The target is ATPase AAA-2 from an unclassified Thioalkalivibrio, possibly just one domain of it.

Target sequence: MKLKIPDGWRVPPDAMRKAIHREPRTEPARVEFDEARLLELMDQAEAMAGAHAAIDKQRGQALDAVRDLERQIGWLEGRAGALDGEAADDDQAQLERLHQRLEAAQRRLDHLDQQWEASGKRLKSARALAERLKRYAADELGWVPPGASDRPTTN

Starting minibinder: DPEQAAIIASILLEAVEIFFDFQENPDDPSPDAEEEFQDALERFGEVSDDYPERAYRIFESIIERFFDAVDSQ

The two are predicted to dock like this:
Amino acid sequence: MKLKIPDGWRVPPDAMRKAIHREPRTEPARVEFDEARLLELMDQAEAMAGAHAAIDKQRGQALDAVRDLERQIGWLEGRAGALDGEAADDDQAQLERLHQRLEAAQRRLDHLDQQWEASGKRLKSARALAERLKRYAADELGWVPPGASDRPTTN
Amino acid sequence: DPEQAAIIASILLEAVEIFFDFQENPDDPSPDAEEEFQDALERFGEVSDDYPERAYRIFESIIERFFDAVDSQ
């Protein structure tokens, strides 16, 4: 018996070799199809949407902070251009502080953008895998998911 | 063969479960995740020399995503 590995499959030989030589697990692996486990996977895939939404909310707050600082800078730049002497010097010191805050806010937004993109990819991947497995069960096992439009259910 | 299809579906389900668990613990994934995945891979290979193309593509997709997640750590 031999596993057929498709082209482009990237299983590192050393990782495979290490896994094969490890002690067998004591917990038995599941060997039978279990509809409840598939439904749980589908729920887990949708639960990742909550995590992604939480990151998106933080990202929106960080964007609002950036925009607020940009508004303050714009207002102060307009006023500084109209003032002379010591008042202009105070505004320039304030402008420098606001620019430092803007740089920090932008770095936070950039970090949240990266987290948002990563969580979005995880969500999309989880949904894709759950859907493919659902379709496989339907097509190959005759499985009918609960909540199909007509529930002719158990017989 | 319906019996073979059910065994394949169970192996695919387990592989997806291992991947989901790996994804949900990004700081410290299960130390057994690679071993469990390799065990599922070996069982998948023992079931059939010729997989239905659909099952093969699902398993291939799981493996690609698993490796991408491991490599990005």

All structures and binding outcomes here are computational predictions, and none has been measured.

## Positions 9, 14 and 55

Ala9Val + Glu14Phe + Ala55Leu sharply reduces predicted binding, leaving no reliable pose. Both binder alanines, in helices 1 and 3, sit against the target's Tyr136, so larger side chains may crowd it. The starting design remains the template.

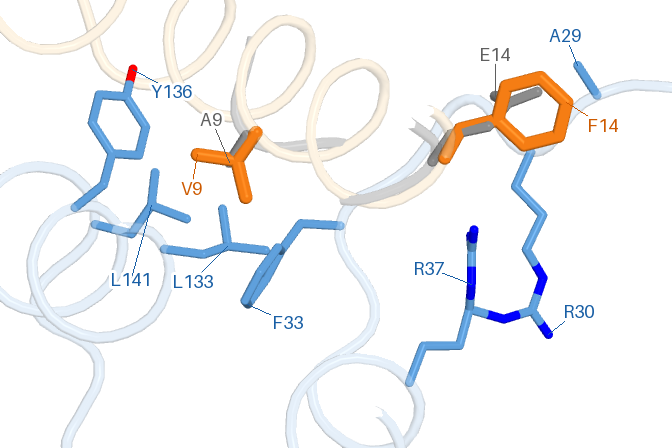
Ala9Val and Glu14Phe overlaid on the earlier pose near target Phe33, Arg37 and Tyr136, with old side chains gray, new ones orange and target residues blue. Dashes in these pictures mark polar contacts in a single prediction; the description keeps to bonds found in a majority of the models.

## Positions 56 and 57

Tyr56Asp + Arg57Asn comes out behind in the prediction, with its placement uncertain. In helix 3, Tyr56 has no consistent target contact and Arg57 only grazes the target's Arg132, so the contacts offer little explanation.

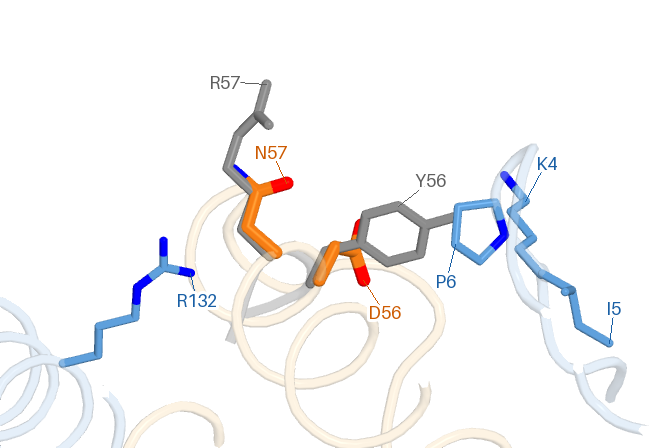
Tyr56Asp and Arg57Asn overlaid on the earlier pose near target Lys4, Pro6 and Arg132.

## Positions 13 and 54

Leu13Ile + Arg54Gln improves predicted binding and becomes the template. The binder shifts, and residue 13 goes from touching the target's Arg37, Leu38, Leu41 and Leu133 to touching Phe33 and Arg37. Gln54 stays on target Tyr136, replacing salt bridges to Asp139 and Glu140 with a hydrogen bond to Asp139. The new seating may matter more than either side chain.

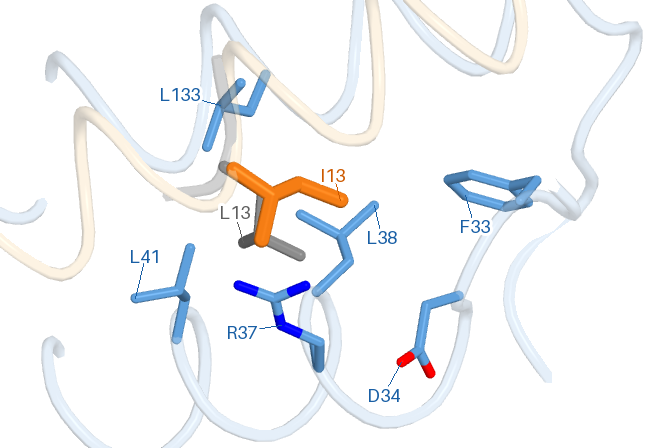
Leu13Ile near target Phe33, Arg37 and Leu38, with the old binder overlaid on the new pose.

## Positions 38 and 54

Gln38Trp + Gln54Arg is expected to be a weaker binder. In helix 2, Trp38 adds the target's Trp9 and Met16 to the existing Val11 contact, and Arg54 recovers its salt bridge to Asp139. Binder Pro52 and Ile58, however, lose target Glu140 and Leu133, which may offset those gains.

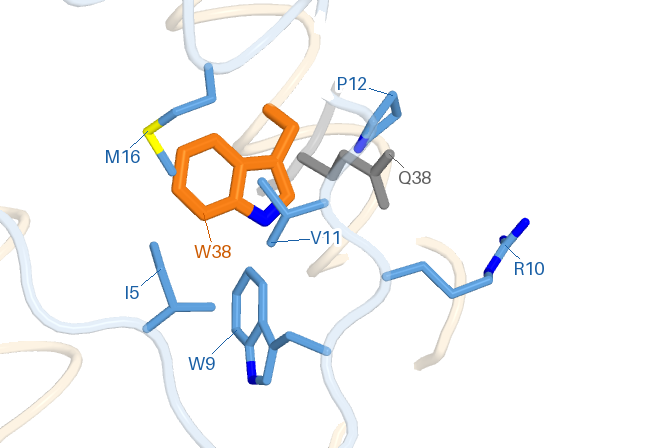
Gln38Trp beside target Trp9, Val11 and Met16.

## Positions 12 and 20

Leu12Phe + Phe20Trp falls far behind in the prediction and has no dependable pose. Along helix 1, Leu12 rests on the target's Leu133 and Tyr136, and Phe20 on Leu41, Gln44, Met48 and Ala126. Either site may lack room for a bigger side chain.

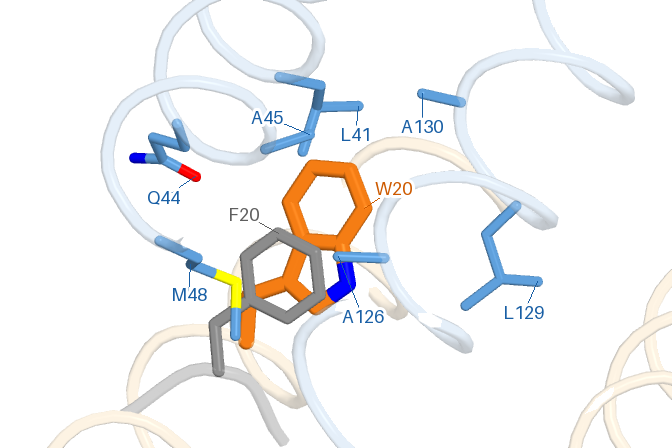
Phe20Trp among target Leu41, Gln44, Met48 and Ala126.

## Positions 7 and 37

With Ile7Trp + Phe37Tyr, predicted binding drops steeply and the pose is unresolved. The template's Ile7 lies on target Val31, and its Phe37 on target Trp9. Extra bulk or a hydroxyl could disturb these nonpolar contacts.

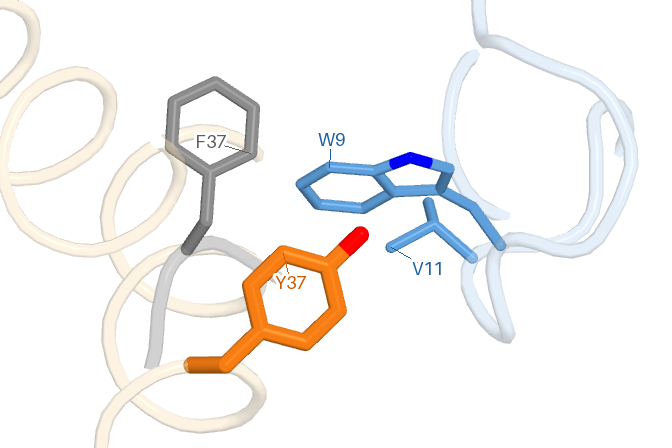
Phe37Tyr overlaid on the earlier pose beside target Trp9 and Val11.

## Positions 5 and 42

Ala5Leu + Glu42Asp is far inferior by the predicted score, again without a trustworthy pose. Binder Ala5 makes a backbone hydrogen bond to the target's Tyr136 and touches Leu141, while Glu42 merely brushes target Ala19. A branched leucine may fit poorly here, though it is not tested alone.

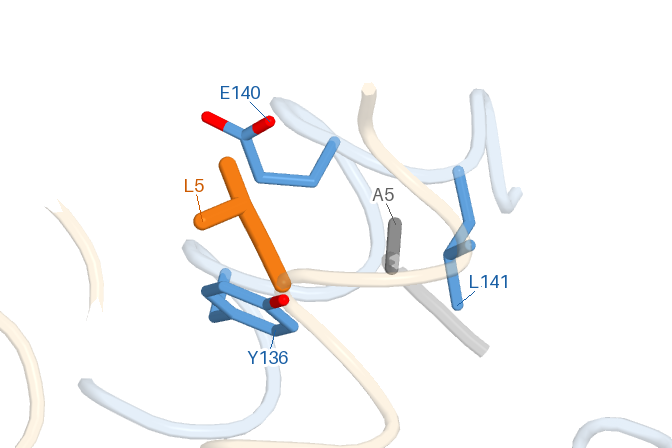
Ala5Leu overlaid on the earlier pose near target Tyr136, Glu140 and Leu141.

## Positions 7 and 12

Ile7Ala + Leu12Met reduces predicted binding. Alanine nearly loses the target's Val31, while methionine keeps leucine's contacts with Leu133 and Tyr136. The pose shifts and binder Tyr56 leaves target Met1 and Leu3, so the cost may extend beyond the swapped sites.

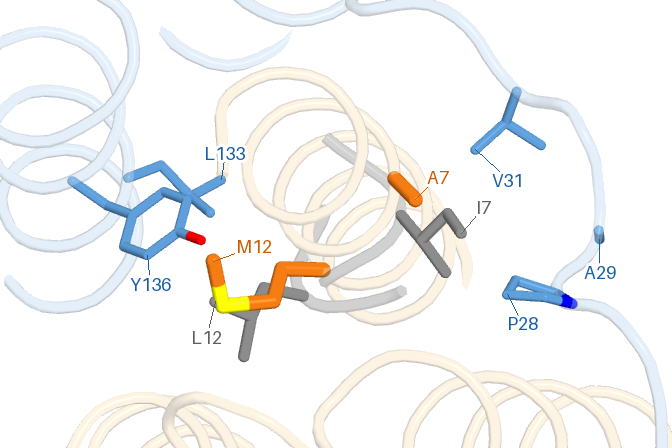
Leu12Met and Ile7Ala with target Val31, Leu133 and Tyr136.

## Positions 2, 10 and 58

Pro2Tyr + Ser10Asn + Ile58Leu comes out ahead in the prediction and is the new template. Tyr2 settles on the target's Leu141, which proline scarcely reached. Where serine made only glancing contacts, Asn10 hydrogen-bonds to the backbone of target Glu32 and Asp34 and rests on Phe33. Leu58 keeps target Arg132 and Leu133. An amide suits exposed loop backbone, but the three swaps cannot be separated.

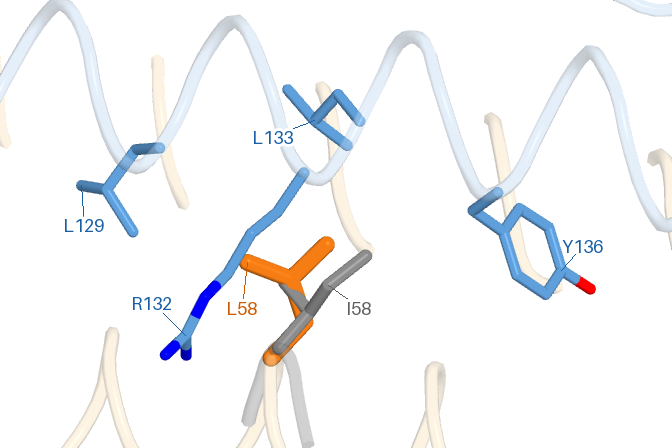
Ile58Leu beside target Arg132 and Leu133.

## Positions 51 and 52

Tyr51Phe + Pro52Tyr, in the loop before helix 3, is expected to bind more weakly. Residue 51 has no lasting target contact either way, and Tyr52 adds the target's Tyr136 to proline's Glu140 contact. Losing proline may loosen the loop.

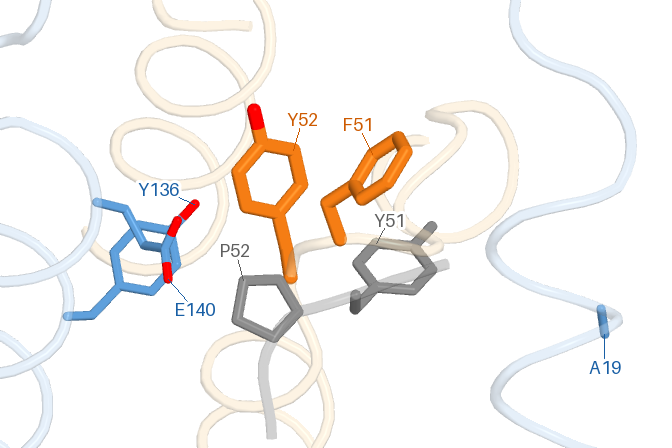
Pro52Tyr and Tyr51Phe with target Ala19, Tyr136 and Glu140.

## Positions 55 and 63

Ala55Gly + Ile63Val leaves predicted binding essentially unchanged, and the template stays. Gly55 largely gives up the target's Tyr136, while Val63 meets Trp9, which isoleucine only skimmed. These small changes may cancel.

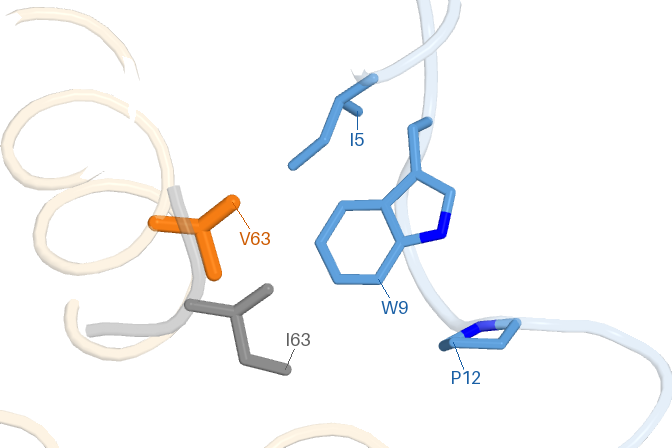
Ile63Val near target Ile5, Trp9 and Pro12.

## Positions 5 and 16

Ala5Lys + Val16Leu is superior by the predicted score and is carried forward as the template. Lys5 keeps the backbone hydrogen bond to the target's Tyr136 and trades the Leu141 contact for a salt bridge with Glu140. Leu16 touches the same target leucines as valine, Leu41, Leu129 and Leu133, perhaps filling the space between them better. Either swap could be responsible.

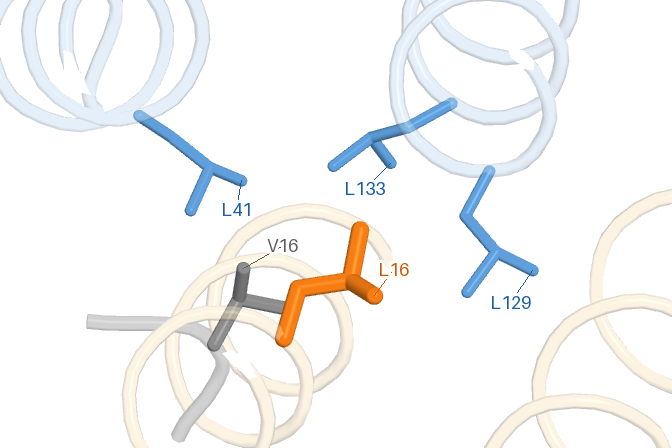
Val16Leu among target Leu41, Leu129 and Leu133.

## Positions 3, 12 and 23

Glu3Asn + Leu12Met + Gln23Phe greatly reduces predicted binding. Asn3 goes from resting on the target's Ala29 to hydrogen-bonding with the backbone of Ala29 and Val31. Met12 adds target Tyr136 to Leu133, and Phe23 adds Met48 to Arg122. Binder Asp21 and Glu24 both lose target Gln44, suggesting a disturbance at the far end of helix 1.

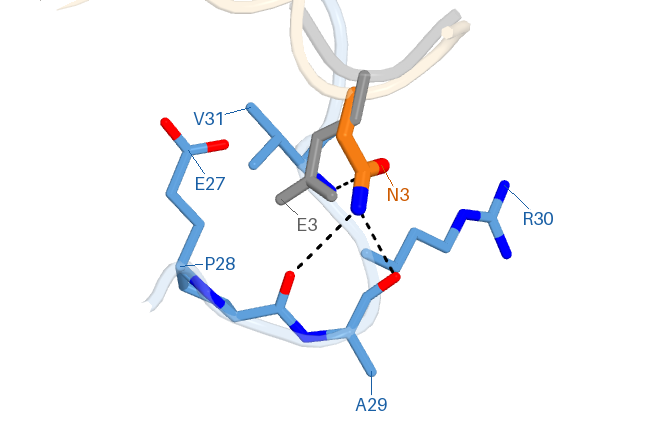
Glu3Asn beside target Ala29, Arg30 and Val31.

## Positions 3, 57 and 65

Glu3Asn + Arg57Ser + Arg65Thr trails the template in the prediction. This time Asn3 hardly reaches the target. Ser57 still hydrogen-bonds to target Arg132, but Thr65 keeps only Leu129, losing arginine's hydrogen bond to Ser125, probably for lack of reach. The contacts with target Gln44 disappear again.

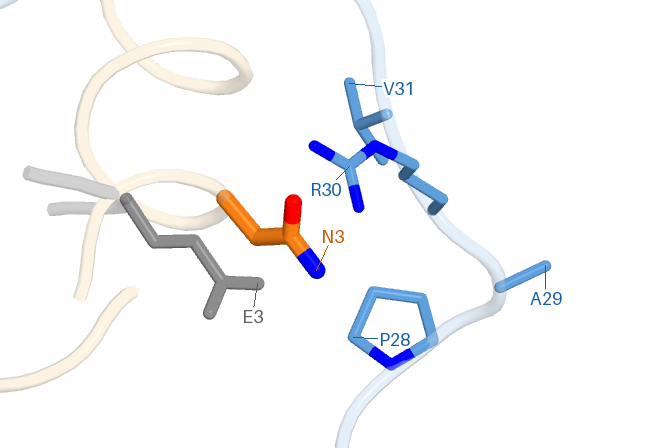
Glu3Asn near target Ala29, Arg30 and Val31.

## Positions 16 and 64

Leu16Gly + Glu64Asp is expected to be a much weaker binder. Residue 64 stays clear of the target, so glycine is the likelier cause: it all but abandons the target's three leucines and tends to destabilize helices. The pose shifts, and binder Leu12 and Ile13 also lose target Leu133.

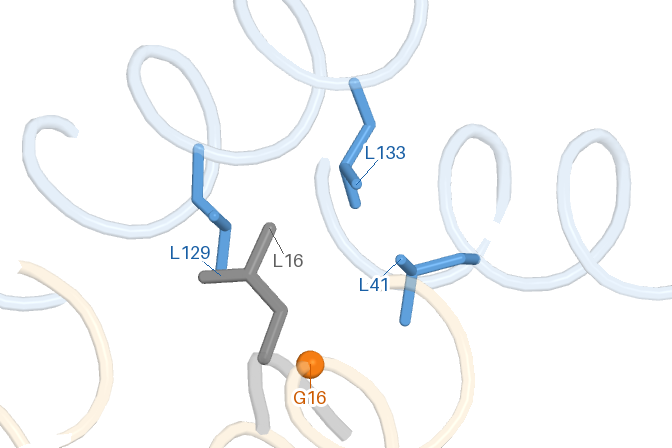
Leu16Gly facing target Leu41, Leu129 and Leu133.

## Positions 3, 23 and 68

Predicted binding is reduced by Glu3Asn + Gln23Phe + Asp68Glu. Asn3 exchanges the target's Ala29 for a hydrogen bond to the Val31 backbone, Phe23 stays on Arg122, and residue 68 makes no steady contact. The binder shifts and its Glu24 comes off target Gln44, a possible cause.

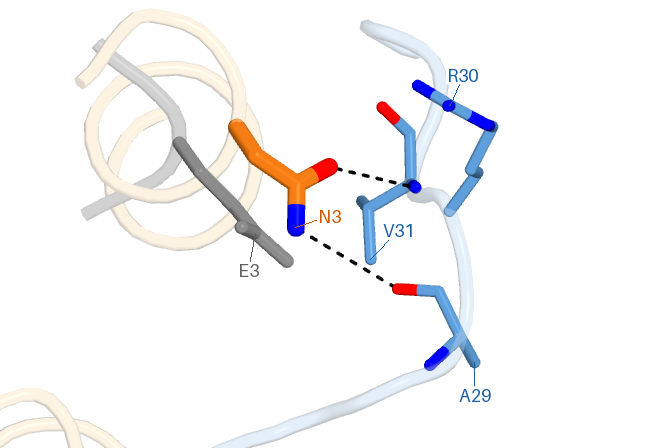
Glu3Asn with target Ala29, Arg30 and Val31.

## Positions 12 and 23

Leu12Met + Gln23Phe comes out far behind in the prediction, so this pair is costly even without Glu3Asn. Met12 keeps the target's Leu133 and Phe23 adds Met48 to Arg122, but the pose moves and binder Asp21 and Glu24 lose their hydrogen bonds to target Gln44. Every variant containing either swap falls behind, though neither is tried alone.

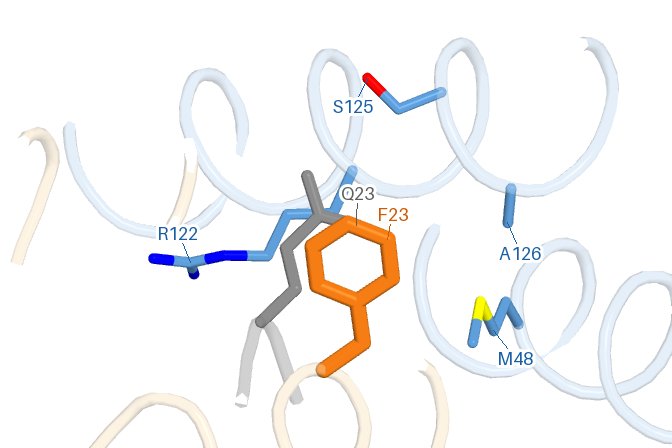
Gln23Phe near target Met48, Arg122 and Ala126.

## What the target wants

The best design carries Pro2Tyr + Ala5Lys + Ser10Asn + Leu13Ile + Val16Leu + Arg54Gln + Ile58Leu. Its predicted binding is far better than the starting design's, and its interface is confidently modelled.

Final sequence: DYEQKAIIANILIEALEIFFDFQENPDDPSPDAEEEFQDALERFGEVSDDYPEQAYRLFESIIERFFDAVDSQ

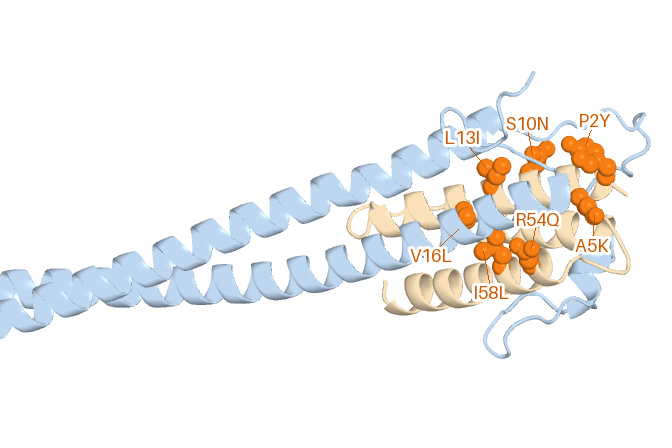
The final complex, target pale blue and binder pale orange, with side chains that differ from the start as orange spheres.

The predictions favor a nonpolar stripe along binder helix 1, with Leu12, Ile13, Leu16 and Phe20 covering the target's Leu38, Leu41, Met48, Leu129 and Leu133. Small residues at binder positions 9 and 55 appear to suit target Tyr136, while binder Ile7 and Phe37 give nonpolar cover to target Val31 and Trp9.

Around that core, they favor polar side chains with specific partners. Binder Lys5 pairs with target Glu140, Asn10 with the backbone of Glu32 and Asp34, Glu17 with Arg37, Gln54 with Asp139, and Arg65 with Ser125. The hydrogen bonds from binder Asp21 and Glu24 to target Gln44 also look worth preserving.

With the caution that swaps always come in groups, the predictions argue against glycine at binder position 16, methionine at 12, phenylalanine at 23, and bulkier side chains at 7, 9, 12, 20 or 55. Extra contacts at one site often accompany losses elsewhere, so a swap is best judged across the whole interface.